# Side-chain replacements in a nanobody designed against a DUF721 protein

The target is a DUF721 domain-containing protein from Actinomycetota, and the sequence used may represent just one domain of it.

Target sequence: MSRRAPRPLTAALDSLTAGLAPPGLIAEVQRVWRDAVGAEVARVASPVSERDGTVTVVCESATWAQELELLGPTLAEALNARLRTARVRGLRCRVQR

The site is almost entirely helical and combines hydrophobic and acidic side chains. The binder is a nanobody (VHH).

Starting sequence: QVQLQESGGGLVQAGGSLKLSCTASGLTSSIRTMGWFRQIARKKREFVASIRWSDGSTNYLDSVKGRFIISRDDAKNTLYLQMNSLKPEDTAVYYCAATGSRLLLDNSNFYPYWGQGTQVTVSS

Folding the sequences together gives this model.
């Protein structure tokens, strides 16, 4: 389901510029992930989606997921320090299947 | 409420060894992981090694693997770093750090408690 843009429907060029849309928050989080969280976390946990500022992270195990959720505010702060717009509010961690 | 104090730094010739110590005091029951970081002038603190206090699991910077050994003495609340085969590139201020997380974290942002640092200088 595509996002509904609040843009006015006054120009016929919107389809031609679709490839120029800014990256979403999850793409920016993925870009800065390793630098923000360090190599050890990046090896065992990956950000996969974002909704309303909450980043969902998939982890190797339940232990990792539990510990990373406890570090949520610190992780959000580390991510926001590297983003152009500080919009991460928190993390939700899930165990990888 | 956690205080960390490093010791054991100094001047040593290349190829030599040093053993650093870090004694924790205060609310030490809150500490779950400890680590060593180092700082070369005007650069960010670099992760060196960490150890989980409960089971002794360790993580090392690749360039120090096999040369440095992190260890702990639970009875003394003391963290150690045995540094062997020292190189001039190991010259830095070494910091002890502690965190309440059980994760073997390698990013300084996750360590709320820090010592004052001890200088290690390796001469060629």
């Amino acid at each position: 389901m595509s996002r509904r843009a609040p843009r006015p429907l006054t120009a016929a060029l919107d389809s031609l510029t679709a490839g120029l849309a800014p990256p979403g928050l999850i793409a920016e989080v993925q870009r800065v992930w390793r630098d923000a969280v360090g190599a050890e976390v990046a090896r065992v946990a990956s950000p996969v989606s974002e909704r309303d500022g909450t980043v969902t992270v998939v982890c190797e195990s339940a232990t990792w997921a539990q510990e990373l959720e406890l570090l949520g505010p610190t992780l959000a702060e580390a991510l926001n320090a590297r983003l152009r717009t500080a919009r991460v509010r928190g993390l939700r961690c899930r165990v990888q299947r | 409420q956690v205080q960390l104090q490093e010791s054991g730094g100094g001047l040593v010739q290349a190829g030599g060894s040093l053993k650093l110590s870090c004694t924790a005091s205060g609310l030490t029951s809150s500490i779950r992981t400890m680590g060593w970081f180092r700082q070369i002038a005007r650069k960010k603190r670099e992760f060196v090694a960490s150890i989980r206090w409960s089971d002794g699991s360790t993580n090392y910077l690749d360039s120090v693997k096999g040369r440095f050994i992190i260890s702990r003495d639970d009875a003394k609340n003391t963290l150690y770093l045995q540094m062997n085969s020292l190189k001039p590139e190991d010259t830095a201020v070494y910091y002890c750090a502690a965190t309440g997380s059980r994760l073997l974290l390698d990013n300084s942002n996750f360590y709320p408690y820090w010592g004052q640092g001890t200088q290690v200088t390796v001469s060629s």

Numbering is sequential along each chain and follows no antibody scheme. The site draws on two target stretches, D35 to V44 and W64 to A78, which the starting binder meets with its CDR3 loop. All structures and outcomes here are computed predictions, and none is a laboratory measurement. Each mutant is built from and compared with the reference, meaning the best design so far.

## 1. F to M at position 110

Replacing F with M at binder position 110 leaves the ranking about level. In this CDR3 position, methionine lies against target V37, T74 and L75 just as phenylalanine does, suggesting that the patch does not require an aromatic ring. The starting design remains the reference.

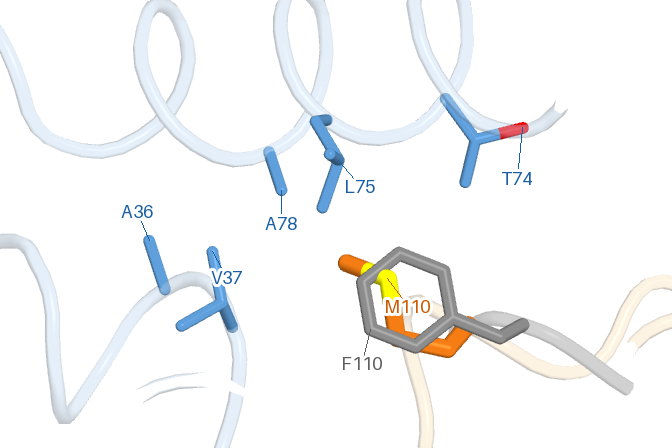
F to M at position 110, with the old side chain in gray, the new one in orange and target A36, V37, T74, L75 and A78 in blue. The close-ups each come from a single predicted structure, whose polar contacts are dashed; the text goes by what most predictions agree on, which may be fewer bonds.

## 2. N to G at position 107

N to G at position 107 gives a predicted loss. Binder N107 hydrogen-bonds to the backbone of target D35 and A36, whereas the mutant cannot be placed reliably. Glycine removes the side chain and frees the backbone, which may loosen CDR3.

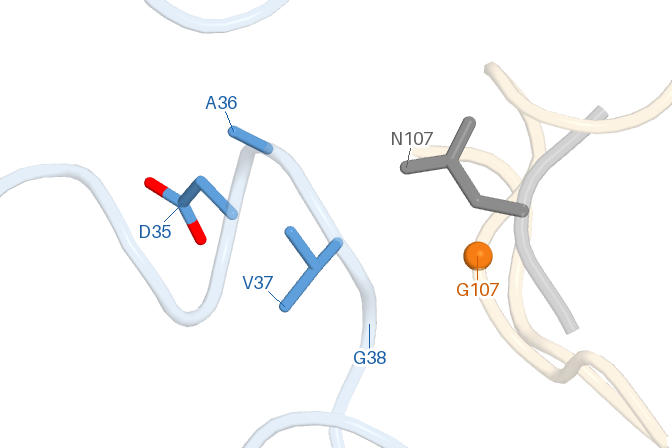
N to G at position 107, beside target D35, A36, V37 and G38.

## 3. L to F at position 103

With L to F at position 103, the modelled interface improves. Leucine in this CDR3 position touches target W64, E67 and L68. Phenylalanine keeps these partners and also reaches E40, V41, V44 and L71, so the larger ring probably fills the space between the two target stretches more completely.

Elsewhere, binder R52 gains a salt bridge to target E40, and binder L104 gains packing and a backbone hydrogen bond with the same glutamate. Binder R102 loses its backbone hydrogen bond to target E67, and binder D106 loses contact with target A39. This mutant becomes the reference.

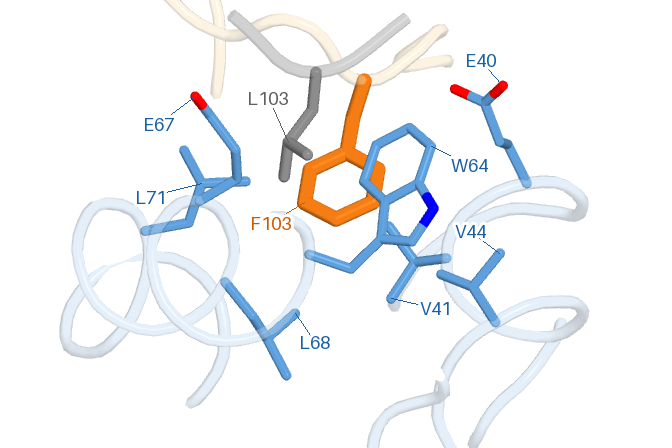
L to F at position 103, among target E40, V41, V44, W64, E67, L68 and L71.

## 4. R to N at position 52

The mutant carrying R to N at position 52 ranks far worse. Binder R52, in CDR2, forms the salt bridge with target E40, and with asparagine no dependable arrangement emerges. A short, neutral amide presumably lacks the reach and bonding pattern that arginine offers the carboxylate.

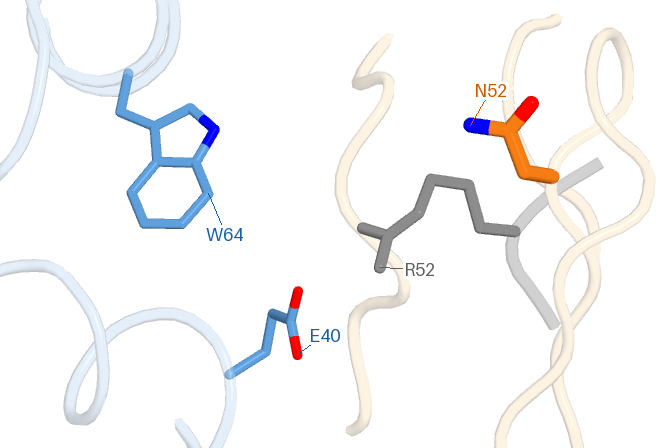
R to N at position 52, with target E40 and W64.

## 5. F to L at position 110

F to L at position 110 brings a predicted gain. In the current reference, phenylalanine rests on target T74, L75 and A78. Leucine exchanges A78 for V37, while binder D106 regains packing against target G38 and a hydrogen bond to the A39 backbone. The compact, branched side chain may let the loop settle closer to that stretch. L110 joins F103 in the new reference.

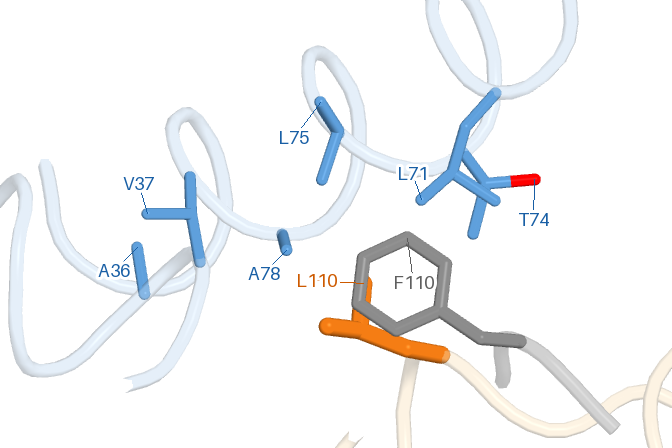
F to L at position 110, near target V37, T74, L75 and A78.

## 6. R to K at position 52

A large predicted loss follows R to K at position 52. Lysine retains the positive charge that arginine presents to target E40, yet the binder's placement becomes uncertain. Charge alone thus seems insufficient, and arginine's longer reach and flat, hydrogen-bonding guanidinium group may be what matters.

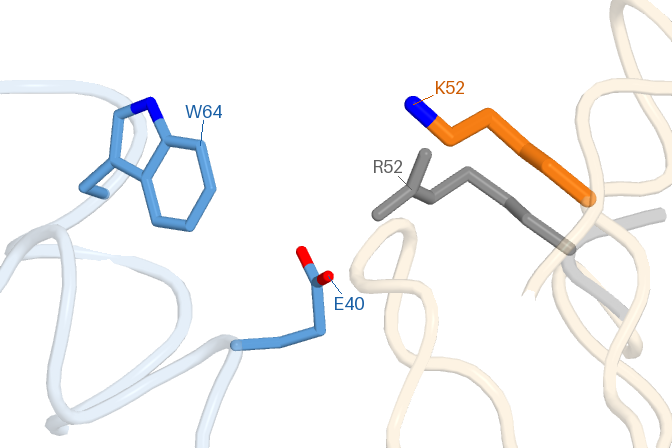
R to K at position 52, with target E40 and W64.

## 7. D to E at position 106

D to E at position 106 makes no appreciable difference to the ranking. Either acid in this CDR3 position sits against target G38 and hydrogen-bonds to the A39 backbone, although the mutant loses the bond from binder N107 to target D35. The extra length appears tolerable, but the reference keeps D106.

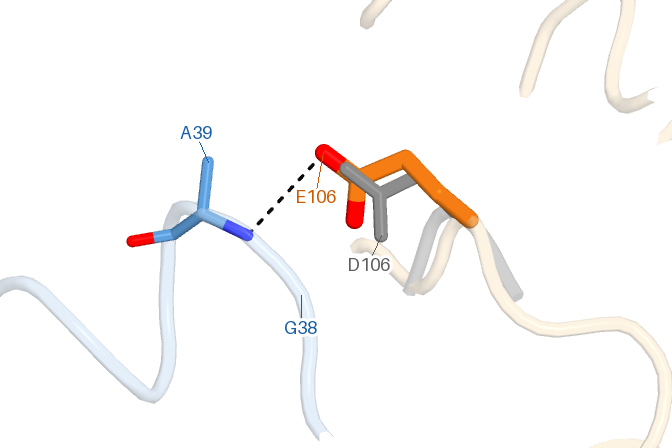
D to E at position 106, beside target G38 and A39.

## 8. S to W at position 101

With S to W at position 101, the modelled interface deteriorates sharply. The small CDR3 serine lies against target L71, while the tryptophan mutant has no well-defined position. Although an indole could suit a leucine neighbour chemically, there is probably too little room for it.

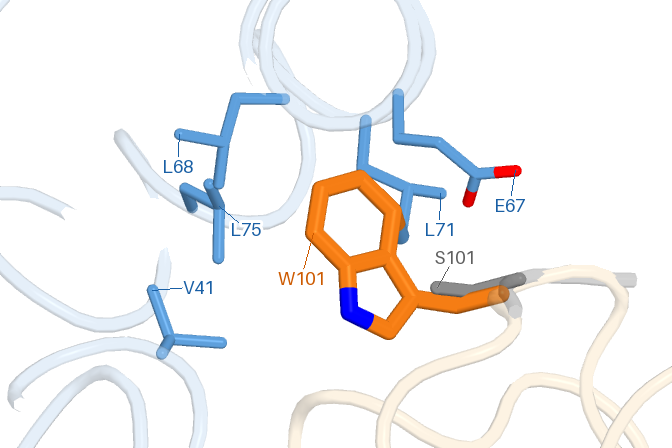
S to W at position 101, with target V41, E67, L68, L71 and L75.

## 9. D to I at position 106

Changing D to I at position 106 causes a large predicted loss. Aspartate contacts target G38 and A39, but the mutant complex is too uncertain for contacts to be assigned. Isoleucine's side chain cannot accept a hydrogen bond from the A39 backbone, which could explain why it fares so differently from glutamate.

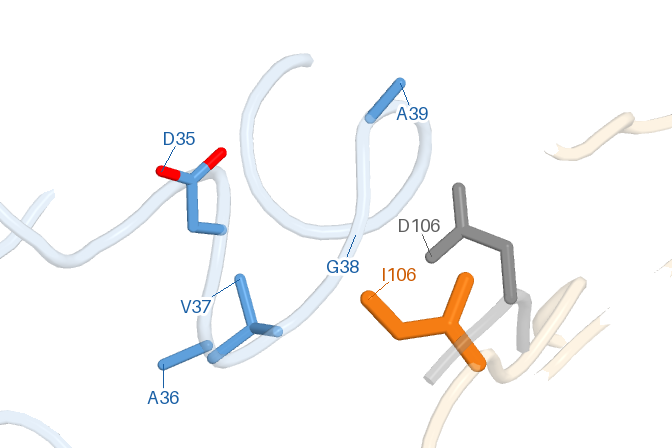
D to I at position 106, alongside target D35 through A39.

## 10. L to Y at position 104

L to Y at position 104 ranks far below the reference. This CDR3 leucine leans on target E40 and bonds to it through the backbone, whereas tyrosine leaves the docking unresolved. Tyrosine has the same backbone atoms, so its bulkier ring may be disturbing the fit around E40.

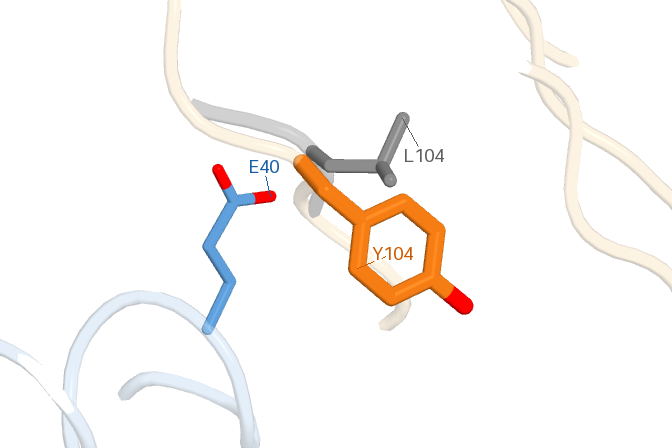
L to Y at position 104, next to target E40.

## 11. R to N at position 102 and N to V at position 107

Together, R to N at position 102 and N to V at position 107 yield a large predicted gain. Binder N102 still lies against target E67 but lacks arginine's salt bridge. Binder V107 gives up the hydrogen bonds to target D35 and A36 and only grazes D35 through G38.

These contacts do not explain the gain, and neither CDR3 replacement can be credited separately. The lost polar interactions are evidently dispensable in this combination. Both replacements pass into the reference.

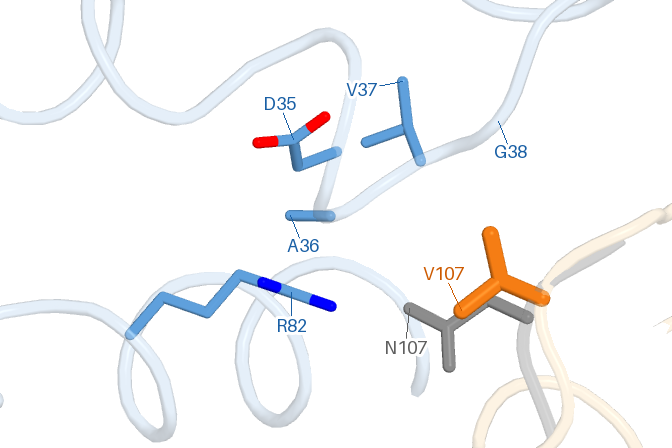
N to V at position 107, with target D35 through G38 and R82.

## 12. N to R at position 102 and F to L at position 103

Combining N to R at position 102 with F to L at position 103 makes the modelled interface deteriorate greatly. In the reference, binder N102 touches target E67 and binder F103 spans both target stretches. In the mutant, the binder shifts and neither restored residue keeps a consistent contact.

The salt bridges from binder R32 (CDR1) to target E67 and from binder R52 to target E40 disappear, as does binder L104's backbone bond to E40. Losing the ring plausibly contributes, given mutant 3, but the two effects are not separated here.

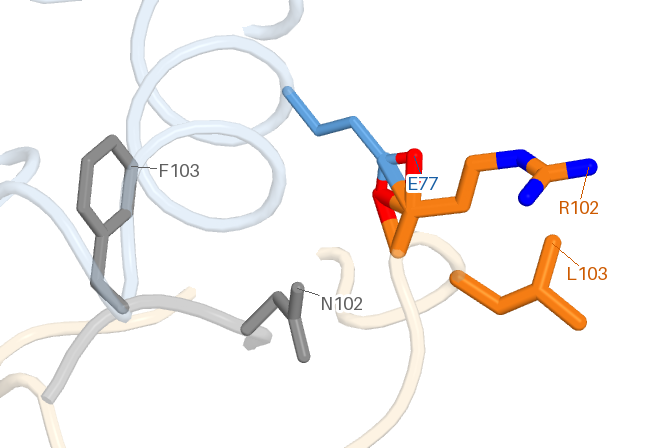
F to L at position 103 and N to R at position 102, with target E77 and the old binder overlaid on the new pose.

## 13. F to W at position 103

The mutant with F to W at position 103 ranks far worse. Tryptophan touches the same target residues as phenylalanine, including V41, W64 and L68, so its partners do not account for the loss. One possibility is a space that leucine underfills and tryptophan crowds.

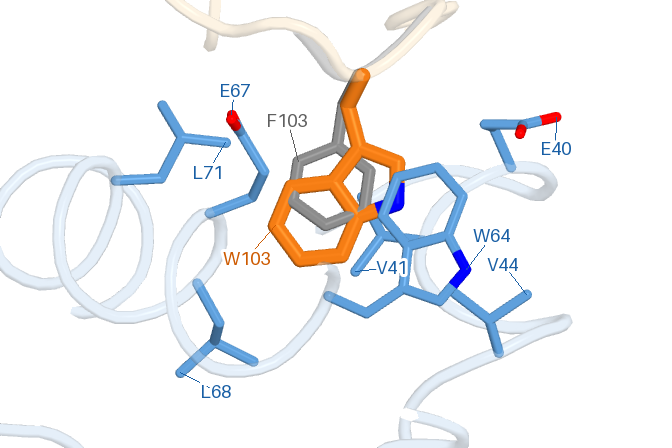
F to W at position 103, among target E40, V41, V44, W64, E67, L68 and L71.

## 14. S to K at position 101

S to K at position 101 produces a large predicted loss. Serine contacts target L71, whereas the lysine mutant finds no convincing placement. Lysine and tryptophan differ chemically but are both much larger than serine, which points to limited space as a shared cause.

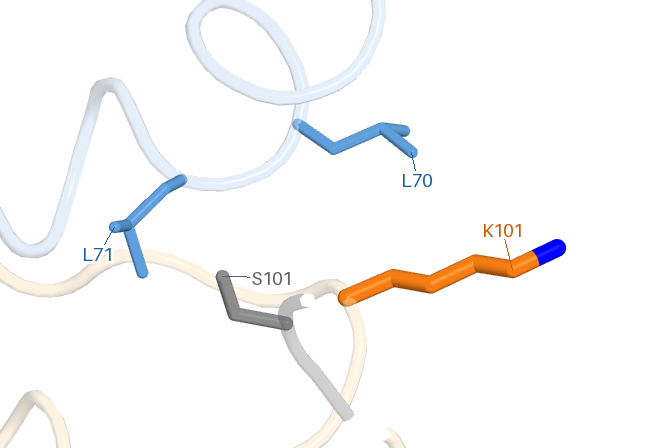
S to K at position 101, with target L70 and L71 and the mutant overlaid on the earlier design's pose.

## 15. D to N at position 106 and V to Y at position 107

Pairing D to N at position 106 with V to Y at position 107 ranks far worse. In the reference, binder D106 bonds to the target A39 backbone and V107 skims the adjacent surface. The mutant's contacts cannot be read with confidence. The loss of charge, the bulky ring or both may be responsible.

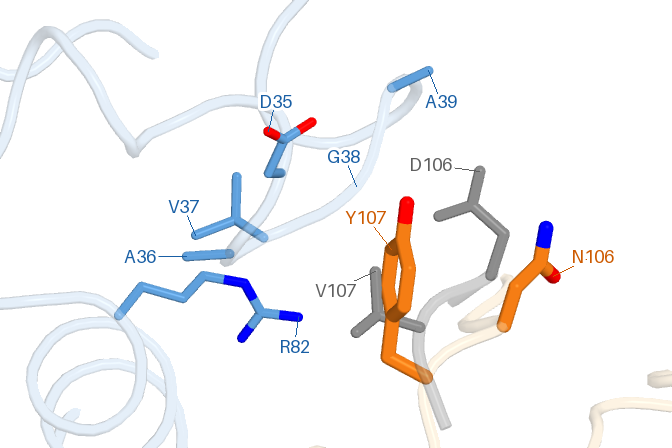
V to Y at position 107 and D to N at position 106, with target D35 through A39 and R82.

## 16. R to D at position 52 and V to L at position 107

With R to D at position 52 and V to L at position 107, the modelled interface deteriorates severely. The reference's salt bridge to target E40 and light valine contact give way to an uncertain complex. Aspartate could repel E40, consistent with the other losses on removing binder R52, although leucine may also contribute.

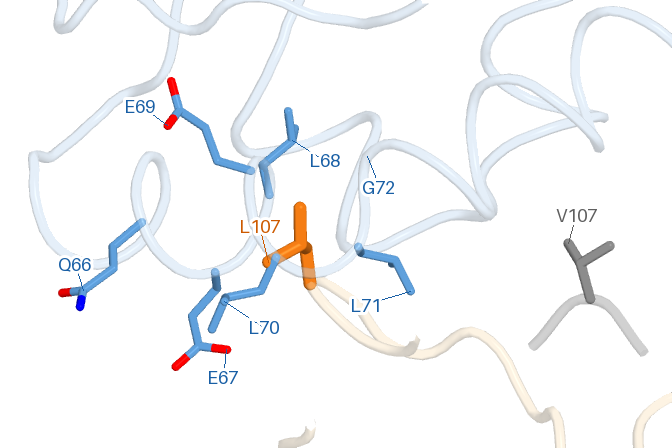
V to L at position 107, with target Q66 through G72 and the mutant overlaid on the earlier design's pose.

## The resulting design and what the target favors

The best design overall is mutant 11, which ranks far better than the start and has a confidently predicted interface. It carries R to N at position 102, L to F at position 103, N to V at position 107 and F to L at position 110.

Final sequence: QVQLQESGGGLVQAGGSLKLSCTASGLTSSIRTMGWFRQIARKKREFVASIRWSDGSTNYLDSVKGRFIISRDDAKNTLYLQMNSLKPEDTAVYYCAATGSNFLLDVSNLYPYWGQGTQVTVSS

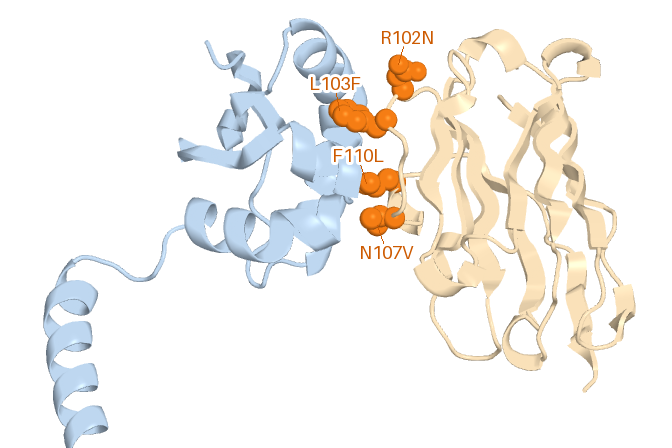
The whole final complex, with the target in pale blue, the binder in pale orange and side chains that differ from the start as orange spheres.

The predictions favor closely fitted hydrophobic side chains that span the two target stretches. Phenylalanine at binder position 103 lies among target V41, V44, W64, L68 and L71, and leucine at position 110 meets target V37, T74 and L75.

Around this core, they favor binder R52 and L104 against target E40, a small residue at position 101 beside target L71, and an acid at position 106 for the target A39 backbone. Binder R32 pairs with target E67, though its importance is untested. N102 and V107 are favored as a pair.

The replacements to avoid, according to the predictions, are those that remove R52 (even for lysine), add bulk at position 101 or 104, put leucine or tryptophan at position 103, or place a hydrophobic residue such as isoleucine at position 106.